The target was Cnidarian restricted protein from *Clytia hemisphaerica*, in a sequence that may be one domain of it.

Target sequence: MILPVLSPEYRLDYNLQIHSIDTGDWCKYIVATNYNKETGNFDYFVPSLGMRSFSKDLEFVTTFNRQDKHFFYHPVQMGVKYHIRIQQTYTGNGSYQYTVFMDGVKIHTALNNNAQQFHNLHVYMTRSIDSPCNATVSKFKITNFL

Starting design, a 91-residue minibinder: ERVVVRFKPQLEPGDDYIFKITQTVTIERNDDGTGIATYDIAVYADVNGELPQPPATLTFTVDLDRDLRPVEEEALEIELDDDGTLTITHN

Predicted structure:
Amino acid sequence: MILPVLSPEYRLDYNLQIHSIDTGDWCKYIVATNYNKETGNFDYFVPSLGMRSFSKDLEFVTTFNRQDKHFFYHPVQMGVKYHIRIQQTYTGNGSYQYTVFMDGVKIHTALNNNAQQFHNLHVYMTRSIDSPCNATVSKFKITNFL
Amino acid sequence: ERVVVRFKPQLEPGDDYIFKITQTVTIERNDDGTGIATYDIAVYADVNGELPQPPATLTFTVDLDRDLRPVEEEALEIELDDDGTLTITHN
């Protein structure tokens, strides 16, 4: 999916169920990214959600600034369906609060003093660029606050 | 006013497809310094890397104050249903 605009005030909702992960894999279950045609690379993620085969931790990555990436990790179990909400809300004085919920429970929050509008995002689900991963993403919803 | 568009590409078993959404915003000022933003949204499907199917379109307006901020809380919601239907809602 190609998304034209992501507001600095946004909400992302989805269900994630990871069935398995193969030894040596690095899976991306949701990635919203800027594809740079000149370099053939992705410049930034808003957001990225993945897992490496060594760990049962979800890796959450987002870009606050183009050079300022924010990460955190949260344990999960294979075969369990989780509802994940990622949101960013304005808090006043030019600051935004980045918050992640899992099954309605706040698992992480951080202040974003460098929030920006992102354009022309490529949204991928349950895969790396070249390969699928054994997971199900459902009930995907993006809310842009105008 | 709440406006909803549903878009489902015509697919055959084994088809690959990508949704593409485009957005254009045009702002006009009223005589009293308030404004109106017109949003033009289009949804395309690129099926198997071939030419896009005919787009679905959505147009709506947002009333702006004298600082060109929305008068009411406004949102654009984009949902992907499990059956492959894309729904765009202006709230």
């Amino acid at each position: 999916m190609i998304l034209p605009v992501l507001s600095p005030e946004y909400r992302l909702d989805y269900n994630l169920q990871i069935h398995s992960i193969d030894t040596g894999d690095w899976c991306k279950y949701i990635v919203a990214t800027n594809y740079n045609k000149e370099t053939g690379n992705f410049d930034y993620f808003v957001p990225s959600l993945g897992m490496r085969s060594f760990s049962k931790d979800l890796e959450f990555v987002t870009t606050f600034n183009r050079q300022d990436k924010h990460f955190f990790y949260h344990p999960v179990q294979m075969g369990v369906k989780y509802h994940i909400r990622i949101q960013q809300t304005y808090t006043g004085n030019g600051s935004y609060q980045y918050t992640v919920f899992m099954d309605g429970v706040k698992i992480h929050t951080a202040l974003n003093n460098n929030a920006q509008q992102f354009h022309n995002l490529h949204v991928y689900m349950t895969r790396s660029i070249d390969s699928p991963c054994n997971a199900t993403v459902s009930k995907f919803k993006i809310t842009n606050f105008l | 006013e709440r406006v909803v568009v549903r878009f489902k590409p015509q697919l055959e078993p084994g088809d690959d497809y990508i949704f593409k959404i485009t957005q254009t915003v045009t702002i006009e000022r009223n005589d009293d310094g308030t404004g109106i933003a017109t949003y033009d949204i289009a949804v395309y499907a690129d099926v198997n890397g071939e030419l896009p199917q005919p787009p679905a379109t959505l147009t709506f307006t947002v009333d702006l104050d004298r600082d060109l901020r929305p008068v009411e809380e406004e949102a654009l919601e984009i949902e992907l249903d499990d059956d492959g239907t894309l729904t765009i809602t202006h709230n």

Each effect reported here rests on how a structure prediction model scored the interface; structures and outcomes alike were computed, not measured.

## Mutant 1: E74G

For the E74G variant, the interface with the target was predicted to bind about as well as that of the starting design, which was the first working design. Glu74 sat in a binder loop just before strand 5. Its backbone hydrogen-bonded to the backbone of the target's Leu146, and its side chain packed against the same residue. Gly74 has no side chain to pack, yet the backbone bond remained. That bond was probably the more useful part of the contact. The swap was not carried forward.

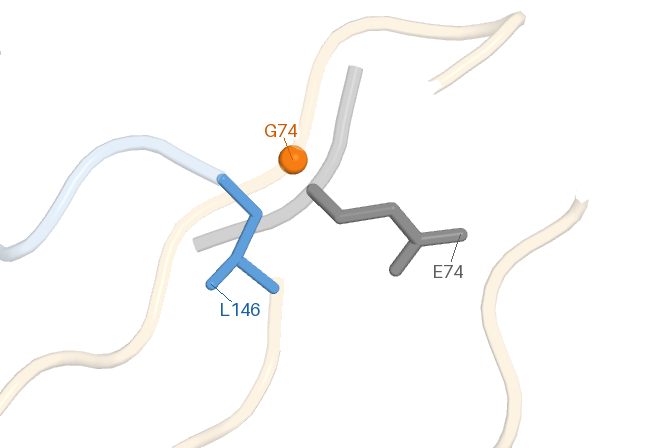
Close-up of E74G beside the target's Leu146, with the old side chain in gray, the new one in orange and the target in blue. Each close-up shows one of several predicted models, with close polar atoms joined by dashes; the text counts only contacts that most of the models share.

## Mutant 2: E77K

E77K seemed, by prediction, to diminish affinity severely. Glu77, on binder strand 5, packed against the target's Lys141 and Thr143 and formed a salt bridge with Lys141. With Lys77 in its place, the model no longer settled on a reliable arrangement of the two proteins, so no new contacts could be read. The likely reason is charge: the swap set a positive side chain where a negative one had faced the target's positive lysine. The starting design remained the working design.

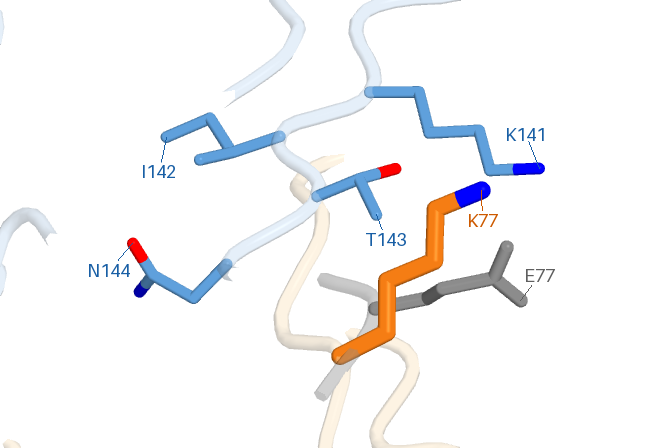
Close-up of E77K, laid onto the earlier design's pose, with the target's Lys141, Ile142, Thr143 and Asn144.

## Mutant 3: I21V

Modeling suggested that, upon I21V, the binder roughly retained its affinity for the target. Ile21 lay on binder strand 2, where its backbone hydrogen-bonded to the backbone of the target's Ile2 and its side chain packed on Met1 and Pro4. Val21 kept the backbone bond and the contact with Pro4 but lost the one with Met1. Valine is smaller than isoleucine but just as nonpolar, which may be why the loss cost so little. The working design was unchanged.

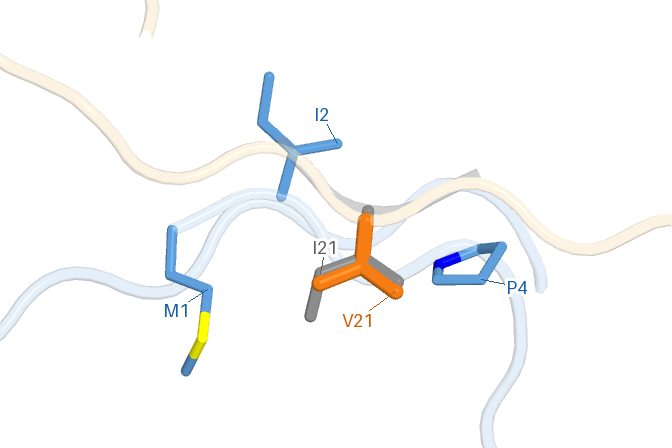
Close-up of I21V with the target's Met1, Ile2 and Pro4.

## Mutant 4: I18F, V62Y and E74M

Bearing the I18F, V62Y and E74M substitutions together, the binder was predicted to bind the target less strongly than the working design. On strand 2, Ile18 had packed on the target's Met1; Phe18 packed on Ile2 instead. On strand 4, Val62 had made only marginal contact with the target's Leu146, whereas Tyr62 packed on it firmly. Met74 kept both the backbone bond and the packing that Glu74 had made with Leu146. Elsewhere, the binder's Leu80 gained a contact with the target's Met125. These contacts do not explain the decline, and the three swaps cannot be judged separately. None was kept.

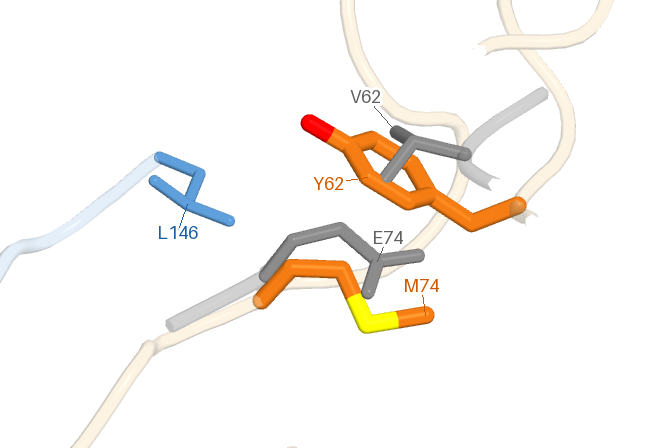
Close-up of E74M and V62Y around the target's Leu146.

## Mutant 5: E77V

Predicted affinity after E77V stood about level with that of the working design. Glu77 was the strand 5 residue that bridged to the target's Lys141. Val77 could form no salt bridge, but it still packed on both Lys141 and Thr143. A neutral, nonpolar side chain was evidently tolerable here in the model, which suggests that the trouble with lysine was its positive charge and not merely the loss of the bridge. Glu77 stayed in the working design.

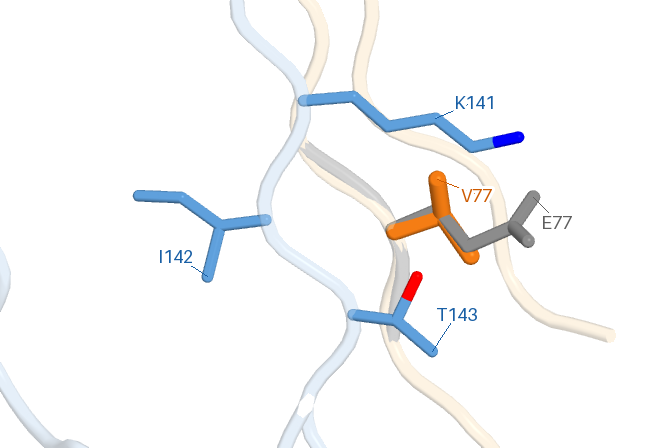
Close-up of E77V with the target's Lys141, Ile142 and Thr143.

## Mutant 6: Y39F, I78A and D82Y

For the variant combining Y39F, I78A and D82Y, the interface with the target was predicted to bind worse. Phe39, on strand 3, packed on the target's Leu146 just as Tyr39 had. Ala78, on strand 5, kept the backbone hydrogen bond to the target's Ile142. Asp82, in a loop, had only grazed the target's Ser138 and Lys139, and Tyr82 made no lasting contact at all. Elsewhere, the binder's Leu76 gained packing on Leu146, while Glu77 lost both its packing and its salt bridge with Lys141. That loss is an incomplete explanation, since E77V had done without the bridge at little cost. The swaps were dropped together, their separate effects unknown.

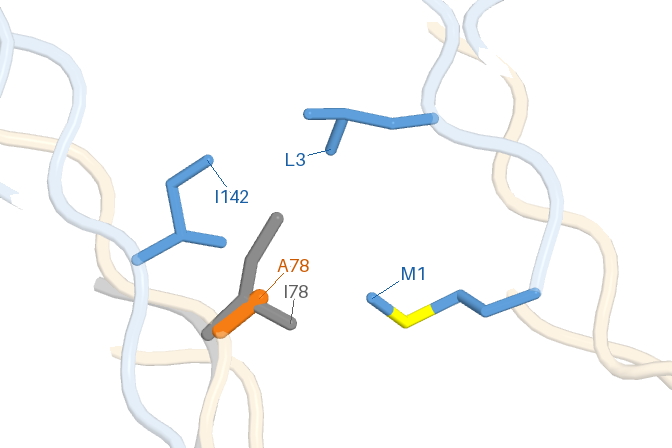
Close-up of I78A with the target's Met1, Leu3 and Ile142.

## Mutant 7: K20E

K20E seemed, in the model, to diminish affinity greatly. Lys20, on binder strand 2, had packed on the target's Ile2. With Glu20, the predicted complex lost its definition and no contact could be assigned. The swap reversed the side chain's charge, which may be what the interface could not accommodate, although Lys20 had shown no charged partner on the target. The working design kept its lysine.

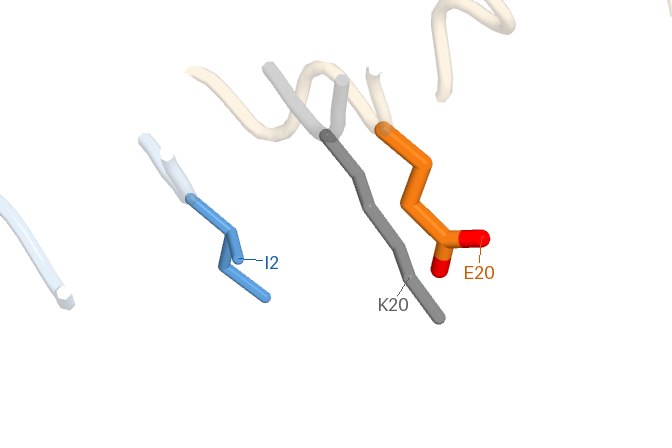
Close-up of K20E beside the target's Ile2.

## Mutant 8: K20Y, I21R and E77Y

Modeling suggested that, upon K20Y, I21R and E77Y together, the binder lost much of its affinity for the target. The first two swaps altered neighbors on strand 2: Lys20, which packed on the target's Ile2, and Ile21, which packed on Met1 and Pro4 and shared a backbone bond with Ile2. The third replaced Glu77 on strand 5, the partner of the target's Lys141. No dependable complex was predicted, so none of the new side chains had contacts to compare. Placing a charged arginine where a nonpolar isoleucine had met nonpolar target residues may have contributed, but the trio does not show which swap did the harm. The working design stood.

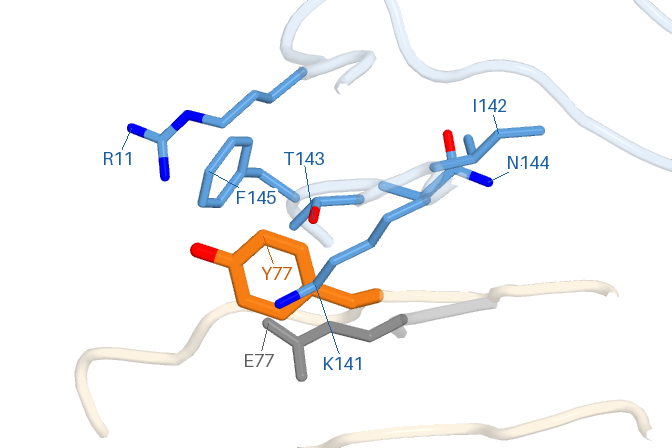
Close-up of E77Y, laid onto the earlier design's pose, with target residues including Lys141, Ile142, Thr143 and Asn144.

## Mutant 9: E77T

Bearing the E77T substitution, the binder was predicted to bind the target with nearly unchanged strength. In place of Glu77's salt bridge with the target's Lys141, Thr77 packed on that lysine and formed a hydrogen bond to Thr143. Threonine is small, polar and uncharged, so it could plausibly exchange one polar contact for another. Glu77 was retained.

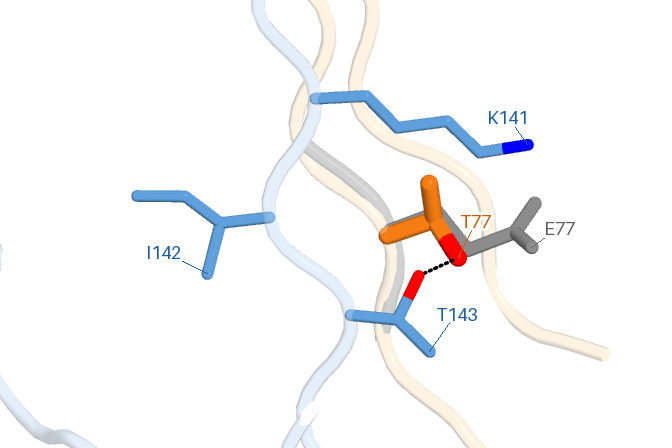
Close-up of E77T with the target's Lys141, Ile142 and Thr143.

## Mutant 10: E73R

Predicted affinity after E73R stood above that of the working design. Glu73 lay in the loop before strand 5 and had no lasting contact with the target. Arg73 formed a salt bridge with the target's Glu9 and packed on Phe145. Opposite charges attract, so an arginine probably suited this acidic neighbor better than a glutamate could. E73R was carried forward, and the working design now had Arg73.

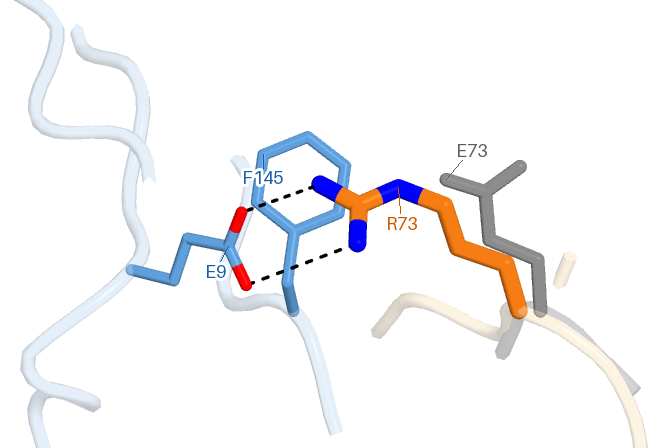
Close-up of E73R with the target's Glu9 and Phe145.

## Mutant 11: I21L

For the I21L variant, the interface with the target was predicted to bind about as well as that of the new working design. Leu21 reproduced every contact of Ile21 on strand 2: packing on the target's Met1 and Pro4, and the backbone bond with Ile2. Leucine and isoleucine are equally large and both nonpolar, which fits the small effect. Ile21 was kept.

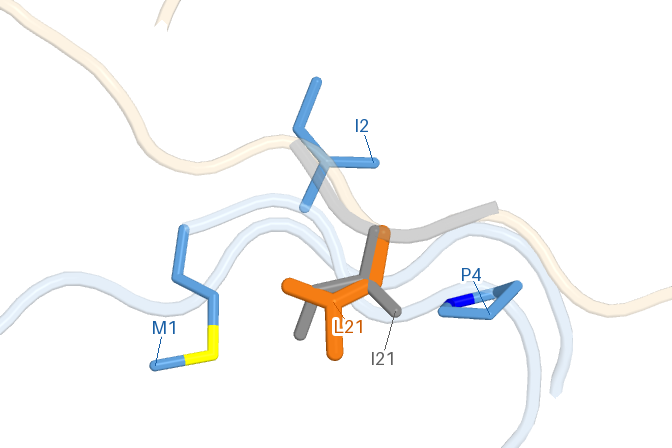
Close-up of I21L with the target's Met1, Ile2 and Pro4.

## Mutant 12: I18V

I18V seemed, by prediction, to leave affinity more or less intact. In the working design, Ile18, at the start of the strand 2 contacts, packed on both Met1 and Ile2 of the target. The smaller Val18 touched only Met1. Its nonpolar character was preserved, and that may have been enough. The swap was not adopted.

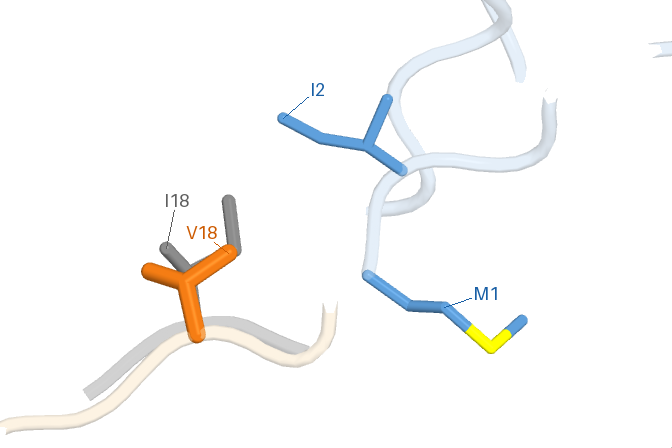
Close-up of I18V with the target's Met1 and Ile2.

## Mutant 13: E77L

Modeling suggested that, upon E77L, the binder retained its affinity for the target, or very nearly so. Leu77 gave up both the packing and the salt bridge that Glu77 had made with the target's Lys141, keeping only its contact with Thr143. As with valine and threonine, an uncharged side chain appeared acceptable at this strand 5 position. Glu77 remained in the working design.

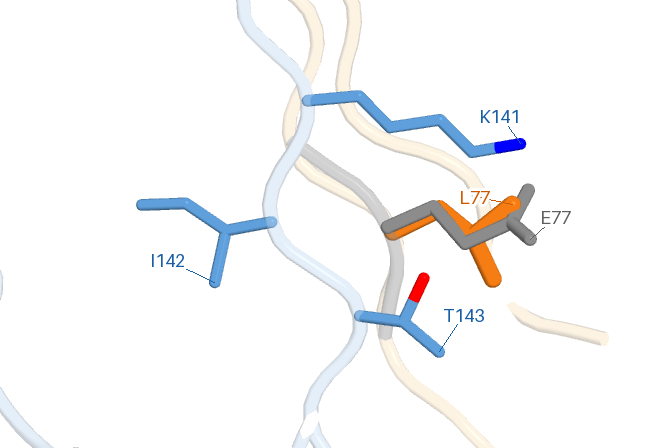
Close-up of E77L with the target's Lys141, Ile142 and Thr143.

## Mutant 14: F19V

Bearing the F19V substitution, the binder was predicted to bind the target with much the same strength. Phe19, on strand 2, packed on the target's Met1 while its backbone hydrogen-bonded to that of Ile2. Val19 lost the packing but kept the backbone bond, which may have preserved most of the position's value. Phe19 stayed.

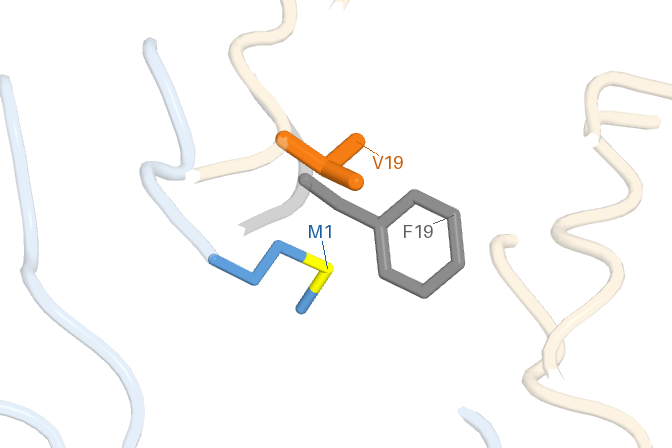
Close-up of F19V beside the target's Met1.

## Mutant 15: Q23T

Predicted affinity after Q23T stood below that of the working design. Gln23, toward the end of the strand 2 contacts, packed on the target's Pro4, and so did Thr23. Threonine is shorter, so it may have covered the proline less fully, but the contacts themselves showed no difference. Gln23 was kept.

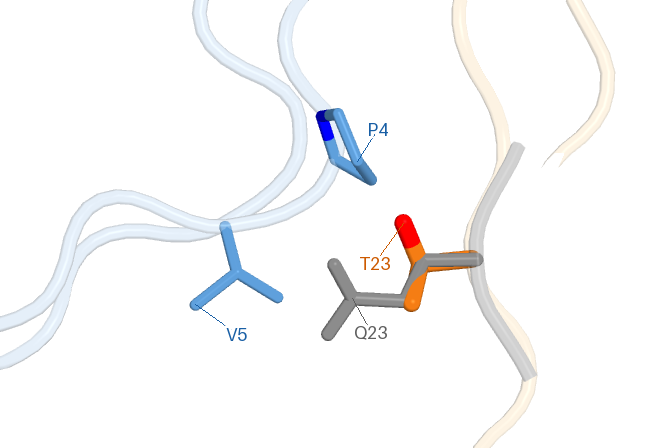
Close-up of Q23T with the target's Pro4 and Val5.

## Mutant 16: I21V, with Arg73 present

For the I21V variant, now built on the design with Arg73, the interface with the target was predicted to bind about as well as before the swap. Val21 again lost the contact with the target's Met1 and kept both Pro4 and the backbone bond to Ile2. This time it also packed on Leu3. The exchange of one nonpolar neighbor for another is consistent with so small an effect. Ile21 stayed in place.

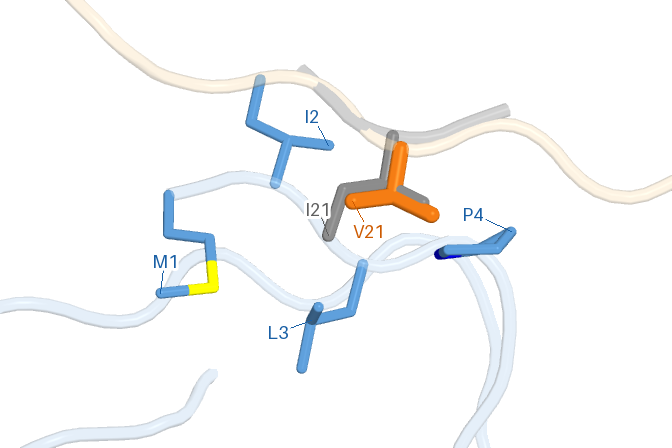
Close-up of I21V with the target's Met1, Ile2, Leu3 and Pro4.

## Mutant 17: F19Y

F19Y seemed, in the model, to enhance affinity. Tyr19 made the same contacts as Phe19: packing on the target's Met1 and a backbone hydrogen bond with Ile2. Tyrosine keeps the aromatic ring and adds a polar hydroxyl group, but no new contact accounted for the gain. The swap was carried forward, so the working design now held Tyr19 and Arg73.

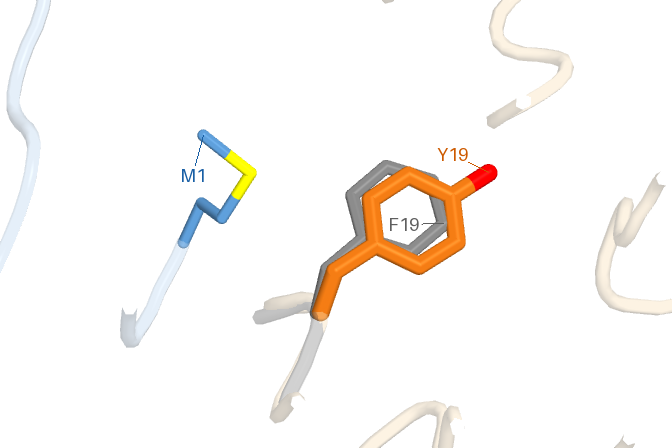
Close-up of F19Y beside the target's Met1.

## Mutant 18: L76I, L86I and H90F

Modeling suggested that, upon L76I, L86I and H90F together, the binder gained affinity for the target. On strand 5, Ile76 kept the backbone bond that Leu76 had made with the target's Asn144 and added packing on Leu146. On strand 6, residues 86 and 90 had only marginal contact with Met1 and Leu146 respectively, both before and after. The binder's Leu80 gained packing on Met1, while Phe60 lost Leu146 and Arg73 lost Phe145. The added nonpolar packing may have helped, but the credit belongs to the trio. All three swaps joined the working design.

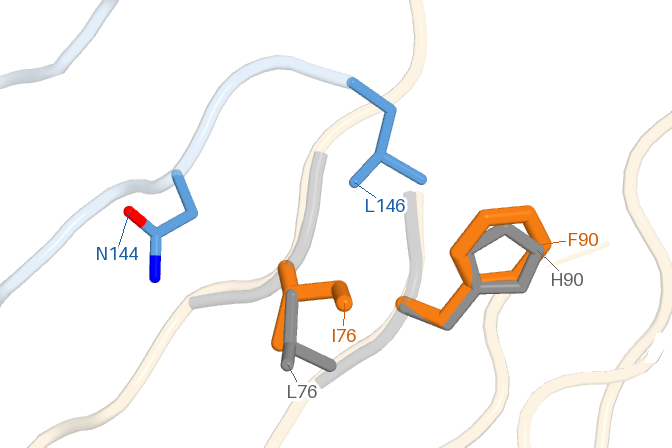
Close-up of L76I and H90F with the target's Asn144 and Leu146.

## Mutant 19: E74I

Bearing the E74I substitution, the binder was predicted to bind the target less strongly. In the working design, Glu74 held the target's Leu146 through the backbone bond alone. Ile74 kept that bond and added side-chain packing on Leu146, and the binder's Arg73 regained its contact with Phe145. More contacts thus accompanied a weaker prediction, and they offer no explanation for it. Glu74 was retained.

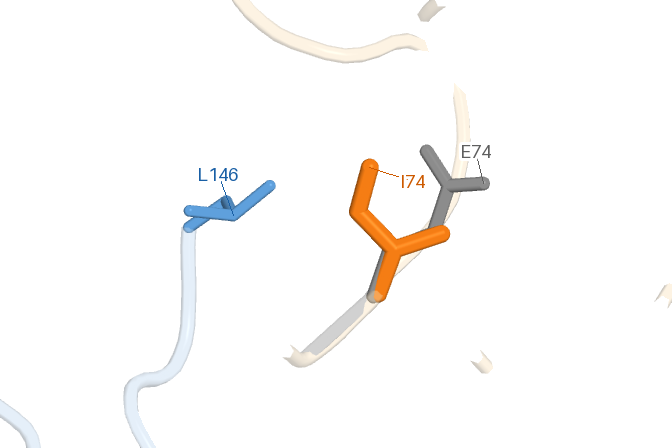
Close-up of E74I beside the target's Leu146.

## The final design

The overall best was the working design after mutant 18, with F19Y, E73R, L76I, L86I and H90F. Its predicted binding was far better than that of the starting design.

Final design: ERVVVRFKPQLEPGDDYIYKITQTVTIERNDDGTGIATYDIAVYADVNGELPQPPATLTFTVDLDRDLRPVEREAIEIELDDDGTITITFN

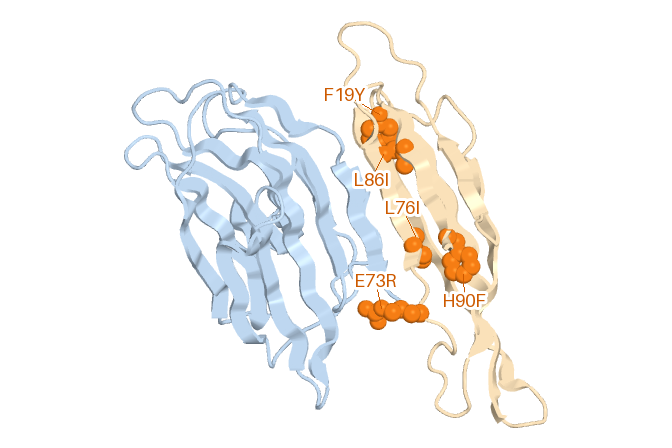
The whole final complex, with the target in pale blue, the binder in pale orange and the side chains that differ from the start as orange spheres.

## What this target favored

The predictions favored a binder that paired two strands with the target. Strand 2 ran along target residues Met1 to Pro4, and strand 5, with the loop before it, along Phe140 to Leu146. Backbone hydrogen bonds from positions 19, 21, 74, 76, 78 and 80 tied these edges together.

On strand 2, positions 18 and 21 called for nonpolar side chains: valine served about as well as isoleucine at both, as did leucine at 21. Position 19 favored tyrosine, while phenylalanine and valine were roughly equal to each other. Lysine was best kept at 20, where glutamate was very damaging, and glutamine was preferred to threonine at 23.

On the strand 5 side, arginine suited position 73, near the target's Glu9. Position 77 accepted glutamate, valine, threonine or leucine, but lysine, facing the target's Lys141, was to be avoided. At 74, glutamate and glycine were comparable and isoleucine was worse, even though it added contact. Isoleucine at 76 was favored only as part of a trio with L86I and H90F.

Other warnings are less certain, because the swaps came in groups: arginine at 21 and tyrosine at 20 or 77 appeared only in one failing combination, and phenylalanine at 18 and methionine at 74 only in another. Above all, counting contacts was not enough. The predictions favored matching charge and polarity at each position over simply adding more packing.